Antibody variants against an NtrC family response regulator

The target was a DNA-binding NtrC family response regulator from Alphaproteobacteria: MMIDGKRILVVEDEFIVAAMLCDTLEDNGAVPLGPVGRVAEGLTVIAQGGIDAAVLDWNLAGEPGTPLAEALAERGIPFVIATGYGSVEAPFADRPILGKPYISANLIEKLSALF

The starting antibody Fv, numbered sequentially along each chain, was: VH: EVQLVESGGGLVQPGGSLRLSCAASGFTLSSYWLNWVRQAPGKGLEWVGEIMIGKYGGTTHYAESVKGRFTISRDDSKNSLYLQMNSLKTEDTAVYYCARSSFFRVGGIWSYTFENPWGQGTTVTVSS VL: DIVMTQTPLSLSVTPGQPASISCKSSQSLDNGDGGSALNWVLQKPGQSPQRLIYEVSNRDSGVPDRFSGSGSGTDFTLKISRVEAEDVGVYYCMQLLKGTTFGQGTKLEIK

Computed backbone of the complex, before any changes:
Amino acid sequence: MMIDGKRILVVEDEFIVAAMLCDTLEDNGAVPLGPVGRVAEGLTVIAQGGIDAAVLDWNLAGEPGTPLAEALAERGIPFVIATGYGSVEAPFADRPILGKPYISANLIEKLSALF
Amino acid sequence: EVQLVESGGGLVQPGGSLRLSCAASGFTLSSYWLNWVRQAPGKGLEWVGEIMIGKYGGTTHYAESVKGRFTISRDDSKNSLYLQMNSLKTEDTAVYYCARSSFFRVGGIWSYTFENPWGQGTTVTVSS
Amino acid sequence: DIVMTQTPLSLSVTPGQPASISCKSSQSLDNGDGGSALNWVLQKPGQSPQRLIYEVSNRDSGVPDRFSGSGSGTDFTLKISRVEAEDVGVYYCMQLLKGTTFGQGTKLEIK
């Protein structure tokens, strides 16, 4: 598995969905980090380091995901952006997009492509 | 045999406090999310809140109707779930059930659901 | 909040006849893997609730095959092919995608 042993930050404010994502990652050999549901919490985890990739919900309880995307990009950490609908603006419009609701196979495919 | 037994219900005045317990046996409590669900007299079921397993931070979530007044906790070493109810209102009058929930895969599809059995319920009456 | 709407709220059925309960959600319950976060719960008179069906169509252990669930998206149905006396009670649909909410319940009685 391309994601086997990878440490993957999960940023999702719906905790049932976050738990599902973490479980899916573990089933595929990855190590989920977090999950975190707020921008401030995400920034703290990013600052601690040791992250190989991230799944970033673009809208965290009304907070834009942009500060987290900036922090990840500054550190060269690849990430997939999750969104229910709408567009992701520059400079992050070129990141892989994962539609909500999450499809496990699609999640794993997009994350694997980062490596 | 899996069992969940609620206790601690009773009569309390508006503005009062009450602590419910749910004693678990026949399974490893730490492997499950735990929930409180209530049913007002003659009414349907209403979810009260949940507490996750420690793997996911052990965080709690609440229905809007109880947020800030109710606190869910668990003690896995005692196989027990608790509901601390403060600032009680007459509309909190209900039978309170505990139930466990979990994730699993069925035919390649993840599922999150409440597991049988639920507890037998404990009655809380909030009245002057 | 996802609102769950059941119809009918009350059924009176002759034993041996079929019954059908509709449940509609205010938004899609698709969970992304081809399933939907929809369960059916029965509360028999004087008893605690019990899950009957999970993930739309999967019967719990001990649930007779005369019970079947179907649907997707926002529209779901519970069917009982031949109603029996032990089927009396209140049936709830229940979503677990965003928090947890129940339908109003459908009371099933024998006529």

All structures and binding outcomes described here were predicted by computation, and none came from an assay.

In round 1, heavy Y112F with light G99D was predicted to weaken binding. Heavy Y112 had rested against target I16, which light G99 only grazed. The pair removed a hydroxyl and added a charge near this hydrophobic residue, but the variant could not be placed reliably, leaving the cause unresolved.

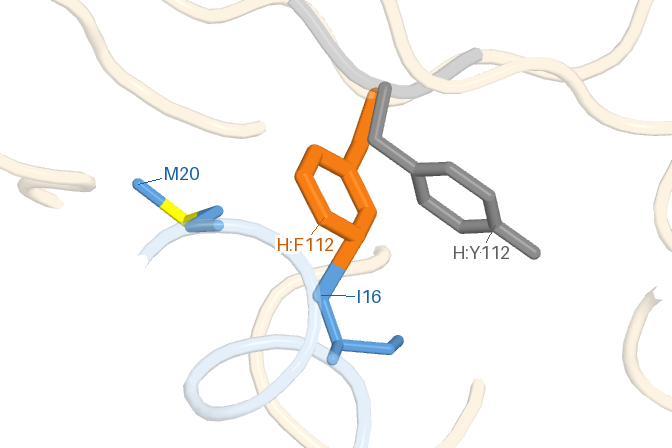
Heavy Y112F near target I16 and M20, with the old side chain gray, the new one orange and target residues blue. In every panel, a dashed line is a polar contact in that particular model; the text goes by what most predictions agree on, which may be fewer bonds.

Round 2 tested light K98T, and predicted binding was essentially unchanged. Threonine touched target E14 as lysine had, suggesting that the positive charge added little. The starting design remained the current lead.

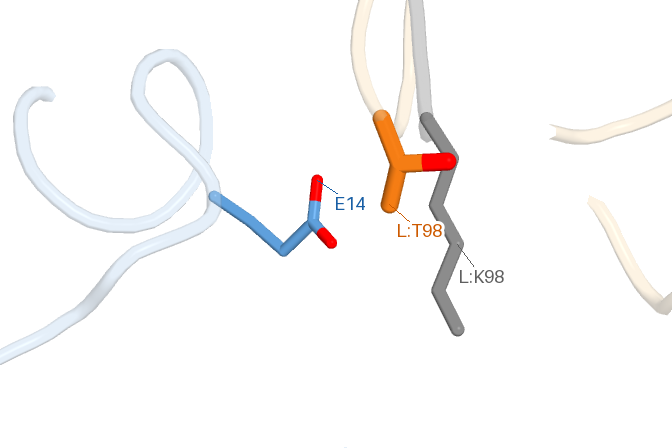
Light K98T beside target E14.

Light G34L, in round 3, was predicted to improve binding and was carried forward. Glycine had made no steady contact, whereas leucine lay against target I16, probably burying more hydrophobic surface. Elsewhere, heavy Y56 gained contact with target D23, and light D33 formed a backbone hydrogen bond with target Y102.

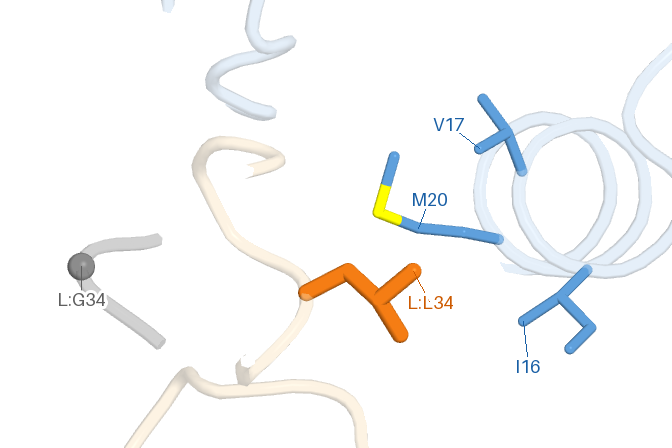
Light G34L near target I16, V17 and M20, with the old binder laid onto the new pose.

Round 4 combined heavy W110M and light G99W, which reduced predicted binding. Methionine kept the contacts with target M20 and D23, the new tryptophan pressed against target F15, and light K98 gained a salt bridge to target E14. However, heavy W33 and E50 lost target F15, and heavy Y56 no longer packed against target D23. Crowding around F15 was plausible, although neither substitution was tested alone.

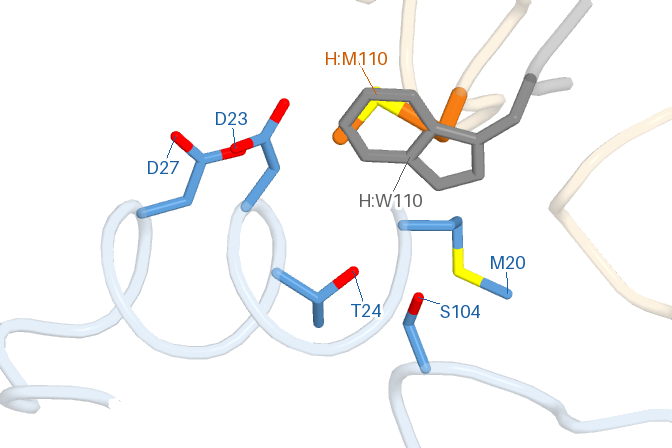
Heavy W110M among target M20, D23, T24, D27 and S104.

With heavy Y56N, heavy Y112R and light L34V, the round 5 variant was expected to be a far weaker binder. In the current lead, heavy Y56 covered target A19, C22 and D23 and hydrogen-bonded to D23, while heavy Y112 and light L34 met target I16. No dependable structure emerged, but two smaller side chains and a charge beside I16 may have undermined this packing.

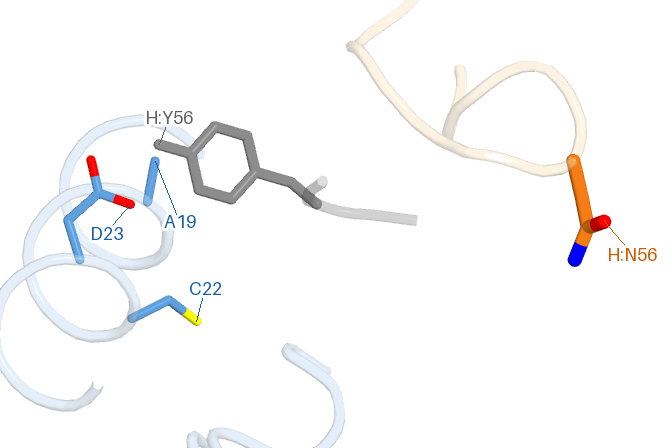
Heavy Y56N near target A19, C22 and D23, with the variant laid onto the earlier design's pose.

In round 6, heavy W110I was predicted to impair binding. Tryptophan had spanned target M20 and D23, whereas isoleucine reached only M20, and heavy Y56 also lost its packing against D23. New contacts from light D33 to target S104 and light L34 to target M20 apparently did not make up for the missing ring.

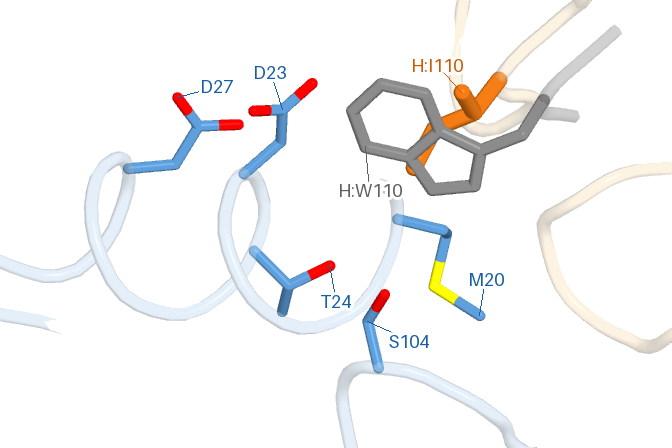
Heavy W110I among target M20, D23, T24, D27 and S104.

Round 7 paired heavy R105K with light D33L; predicted binding improved, and the variant became the current lead. Lysine preserved the salt bridge to target D27. Leucine exchanged contacts with target Y102, I103 and S104, including hydrogen bonds, for packing against target M20, and heavy W110 gained a hydrogen bond to target D23. Covering the nonpolar methionine may have outweighed the lost polar contacts.

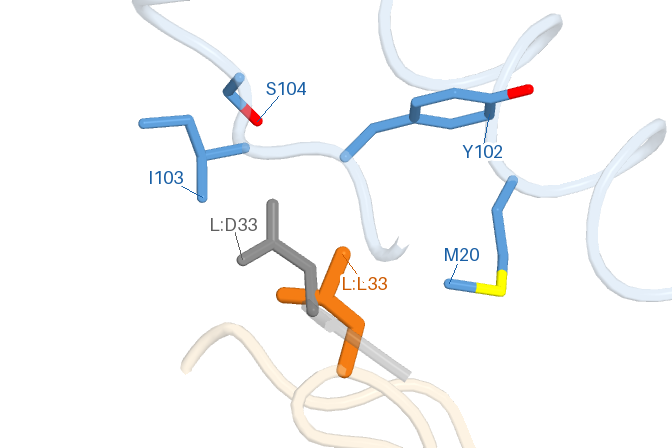
Light D33L near target M20, Y102, I103 and S104.

Heavy K105R, in round 8, was predicted to strengthen binding and was retained. Both residues formed a salt bridge with target D27, so the contacts did not explain the difference, though arginine's planar guanidinium may pair better with a carboxylate. The reversal also pointed to light D33L as the source of the preceding gain.

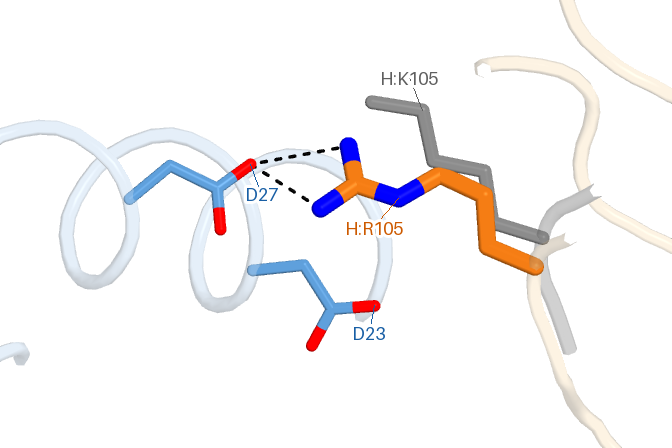
Heavy K105R beside target D23 and D27.

Round 9 introduced heavy K55I and light K98E, and predicted binding was greatly reduced. Heavy K55 had formed salt bridges with target D23 and E26, and light K98 with target E14. The variant's binding mode was uncertain, but losing both positive charges and adding a negative one probably suited this acidic surface poorly.

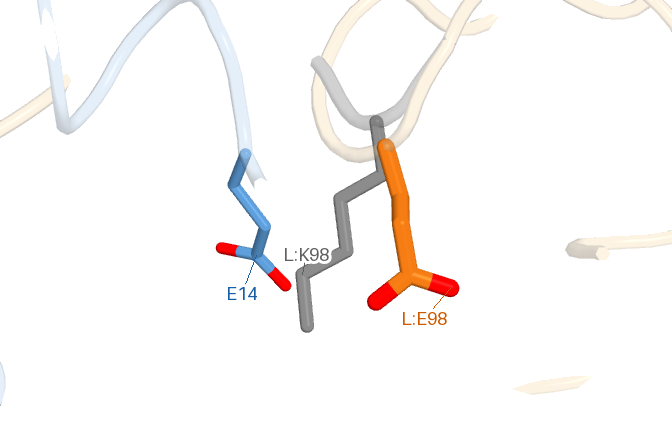
Light K98E beside target E14.

In round 10, heavy W33F, heavy F104T and light G32P gave what was expected to be a stronger binder, which became the current lead. Heavy W33 had touched target F15, I16 and A19, while phenylalanine kept only F15, and heavy T59 lost a hydrogen bond to the backbone of target P35. The other two substituted positions made no lasting target contact before or after. The contacts thus offered no explanation, and no single substitution could be credited.

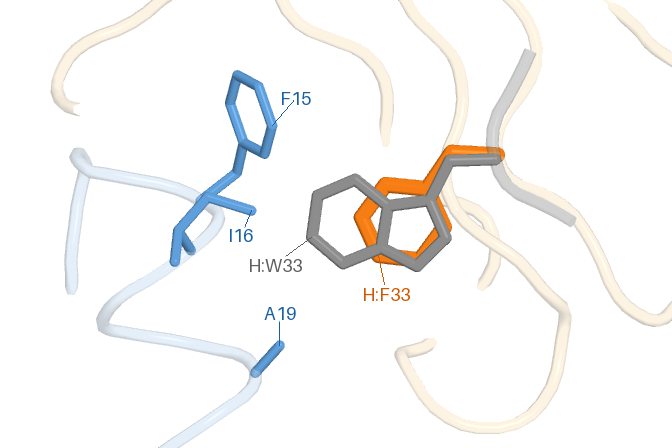
Heavy W33F near target F15, I16 and A19.

Heavy F103M and heavy W110Y, in round 11, were predicted to weaken binding sharply. Heavy F103 had covered target I16, A19 and M20; methionine instead met F15 and A19, and heavy W47 lost target F15. Tyrosine kept tryptophan's contacts with target M20 and D23, including the hydrogen bond. This made the loss of phenylalanine the likelier cause, although it was not isolated.

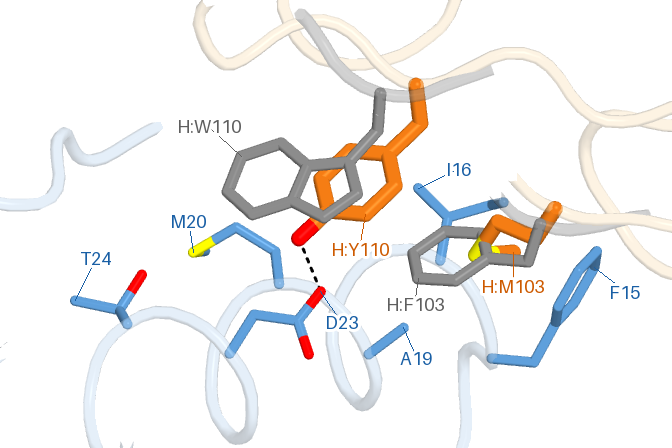
Heavy F103M and W110Y with target F15, I16, A19, M20, D23 and T24.

Light K98Q left predicted binding about the same in round 12 and was not adopted. Glutamine replaced lysine against target E14, and, like threonine earlier, suggested that a neutral polar residue sufficed.

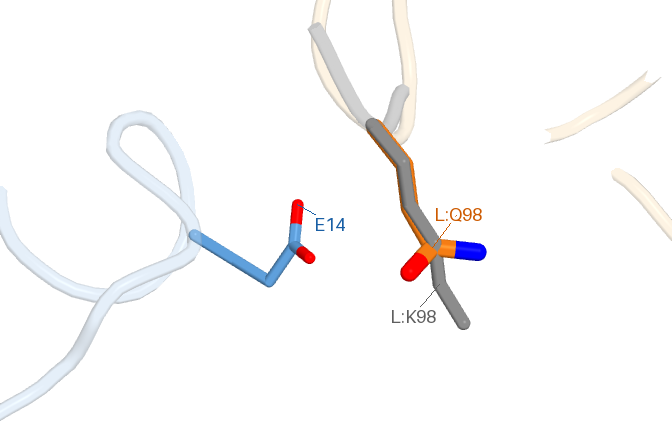
Light K98Q beside target E14.

Round 13 tested heavy M52L, with no appreciable change in predicted binding. Methionine had touched target F15 and A19, leucine touched only F15, and heavy F33 lost its F15 contact. Other residues surrounding target F15 may have cushioned these losses. The current lead kept methionine.

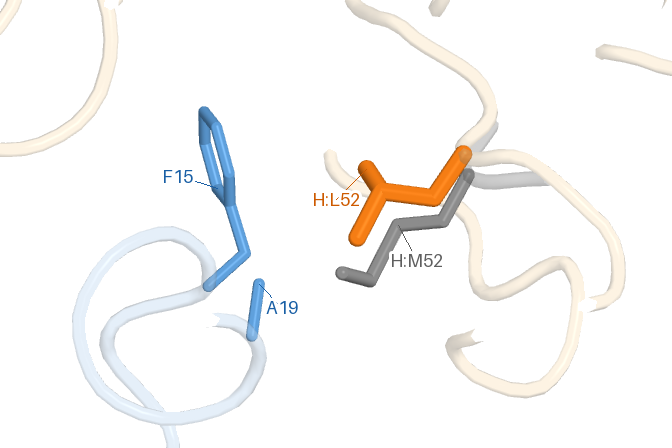
Heavy M52L near target F15 and A19.

In round 14, heavy F33R, Y56W and T59N were together predicted to impair binding severely. Heavy F33 had met target F15, heavy Y56 had spanned target A19, C22, D23 and P35, and heavy T59 had only brushed P35. The complex could not be modelled with confidence. A charge beside F15, or a bulkier ring lacking tyrosine's hydroxyl, might have been responsible.

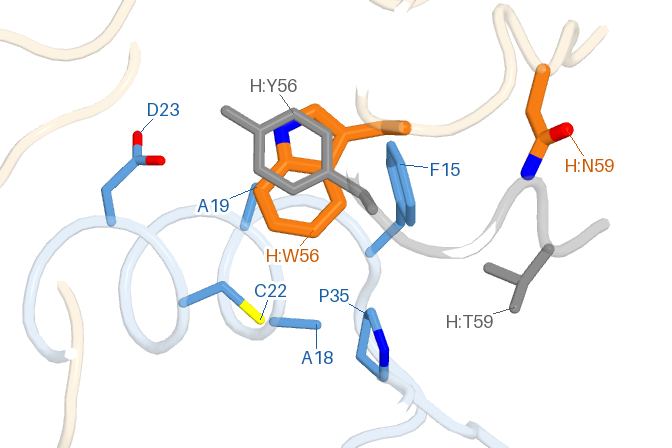
Heavy Y56W and T59N with target F15, A18, A19, C22, D23 and P35.

Round 15 applied heavy R105K alone, and predicted binding was reduced, so arginine stayed. The salt bridge to target D27 persisted, as in rounds 7 and 8, implying that side-chain shape mattered as well as charge.

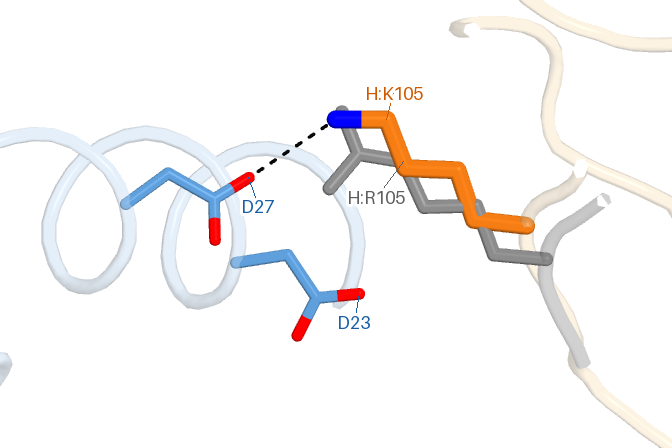
Heavy R105K beside target D23 and D27.

The best design was the round 10 variant, which carried heavy W33F and F104T and light G32P, D33L and G34L. It was expected to be a far stronger binder than the start, and its sequence was: VH: EVQLVESGGGLVQPGGSLRLSCAASGFTLSSYFLNWVRQAPGKGLEWVGEIMIGKYGGTTHYAESVKGRFTISRDDSKNSLYLQMNSLKTEDTAVYYCARSSFTRVGGIWSYTFENPWGQGTTVTVSS VL: DIVMTQTPLSLSVTPGQPASISCKSSQSLDNPLLGSALNWVLQKPGQSPQRLIYEVSNRDSGVPDRFSGSGSGTDFTLKISRVEAEDVGVYYCMQLLKGTTFGQGTKLEIK

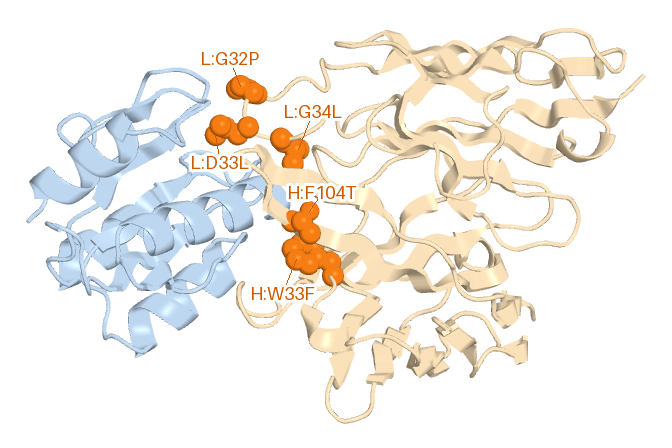
The final complex, with the target pale blue, the binder pale orange and side chains differing from the start as orange spheres.

Overall, the predictions favored hydrophobic coverage of target F15, I16, A19 and M20, supplied by aromatic residues at heavy 33, 103 and 112, methionine or leucine at heavy 52, and leucines at light 33 and 34. Along the acidic part of the same helix, they favored arginine at heavy 105 against target D27, with heavy K55 bridging target D23 and E26 and heavy Y56 and W110 combining ring packing with hydrogen bonds to D23. Light 98 accepted lysine, threonine or glutamine. Isoleucine at heavy 110 and lysine at heavy 105 were individually disfavored. On the less certain evidence of combined substitutions, the predictions also argued against adding charge beside target F15 and I16, enlarging light G99, replacing heavy Y56 or F103, and removing heavy K55 while placing an acid opposite target E14.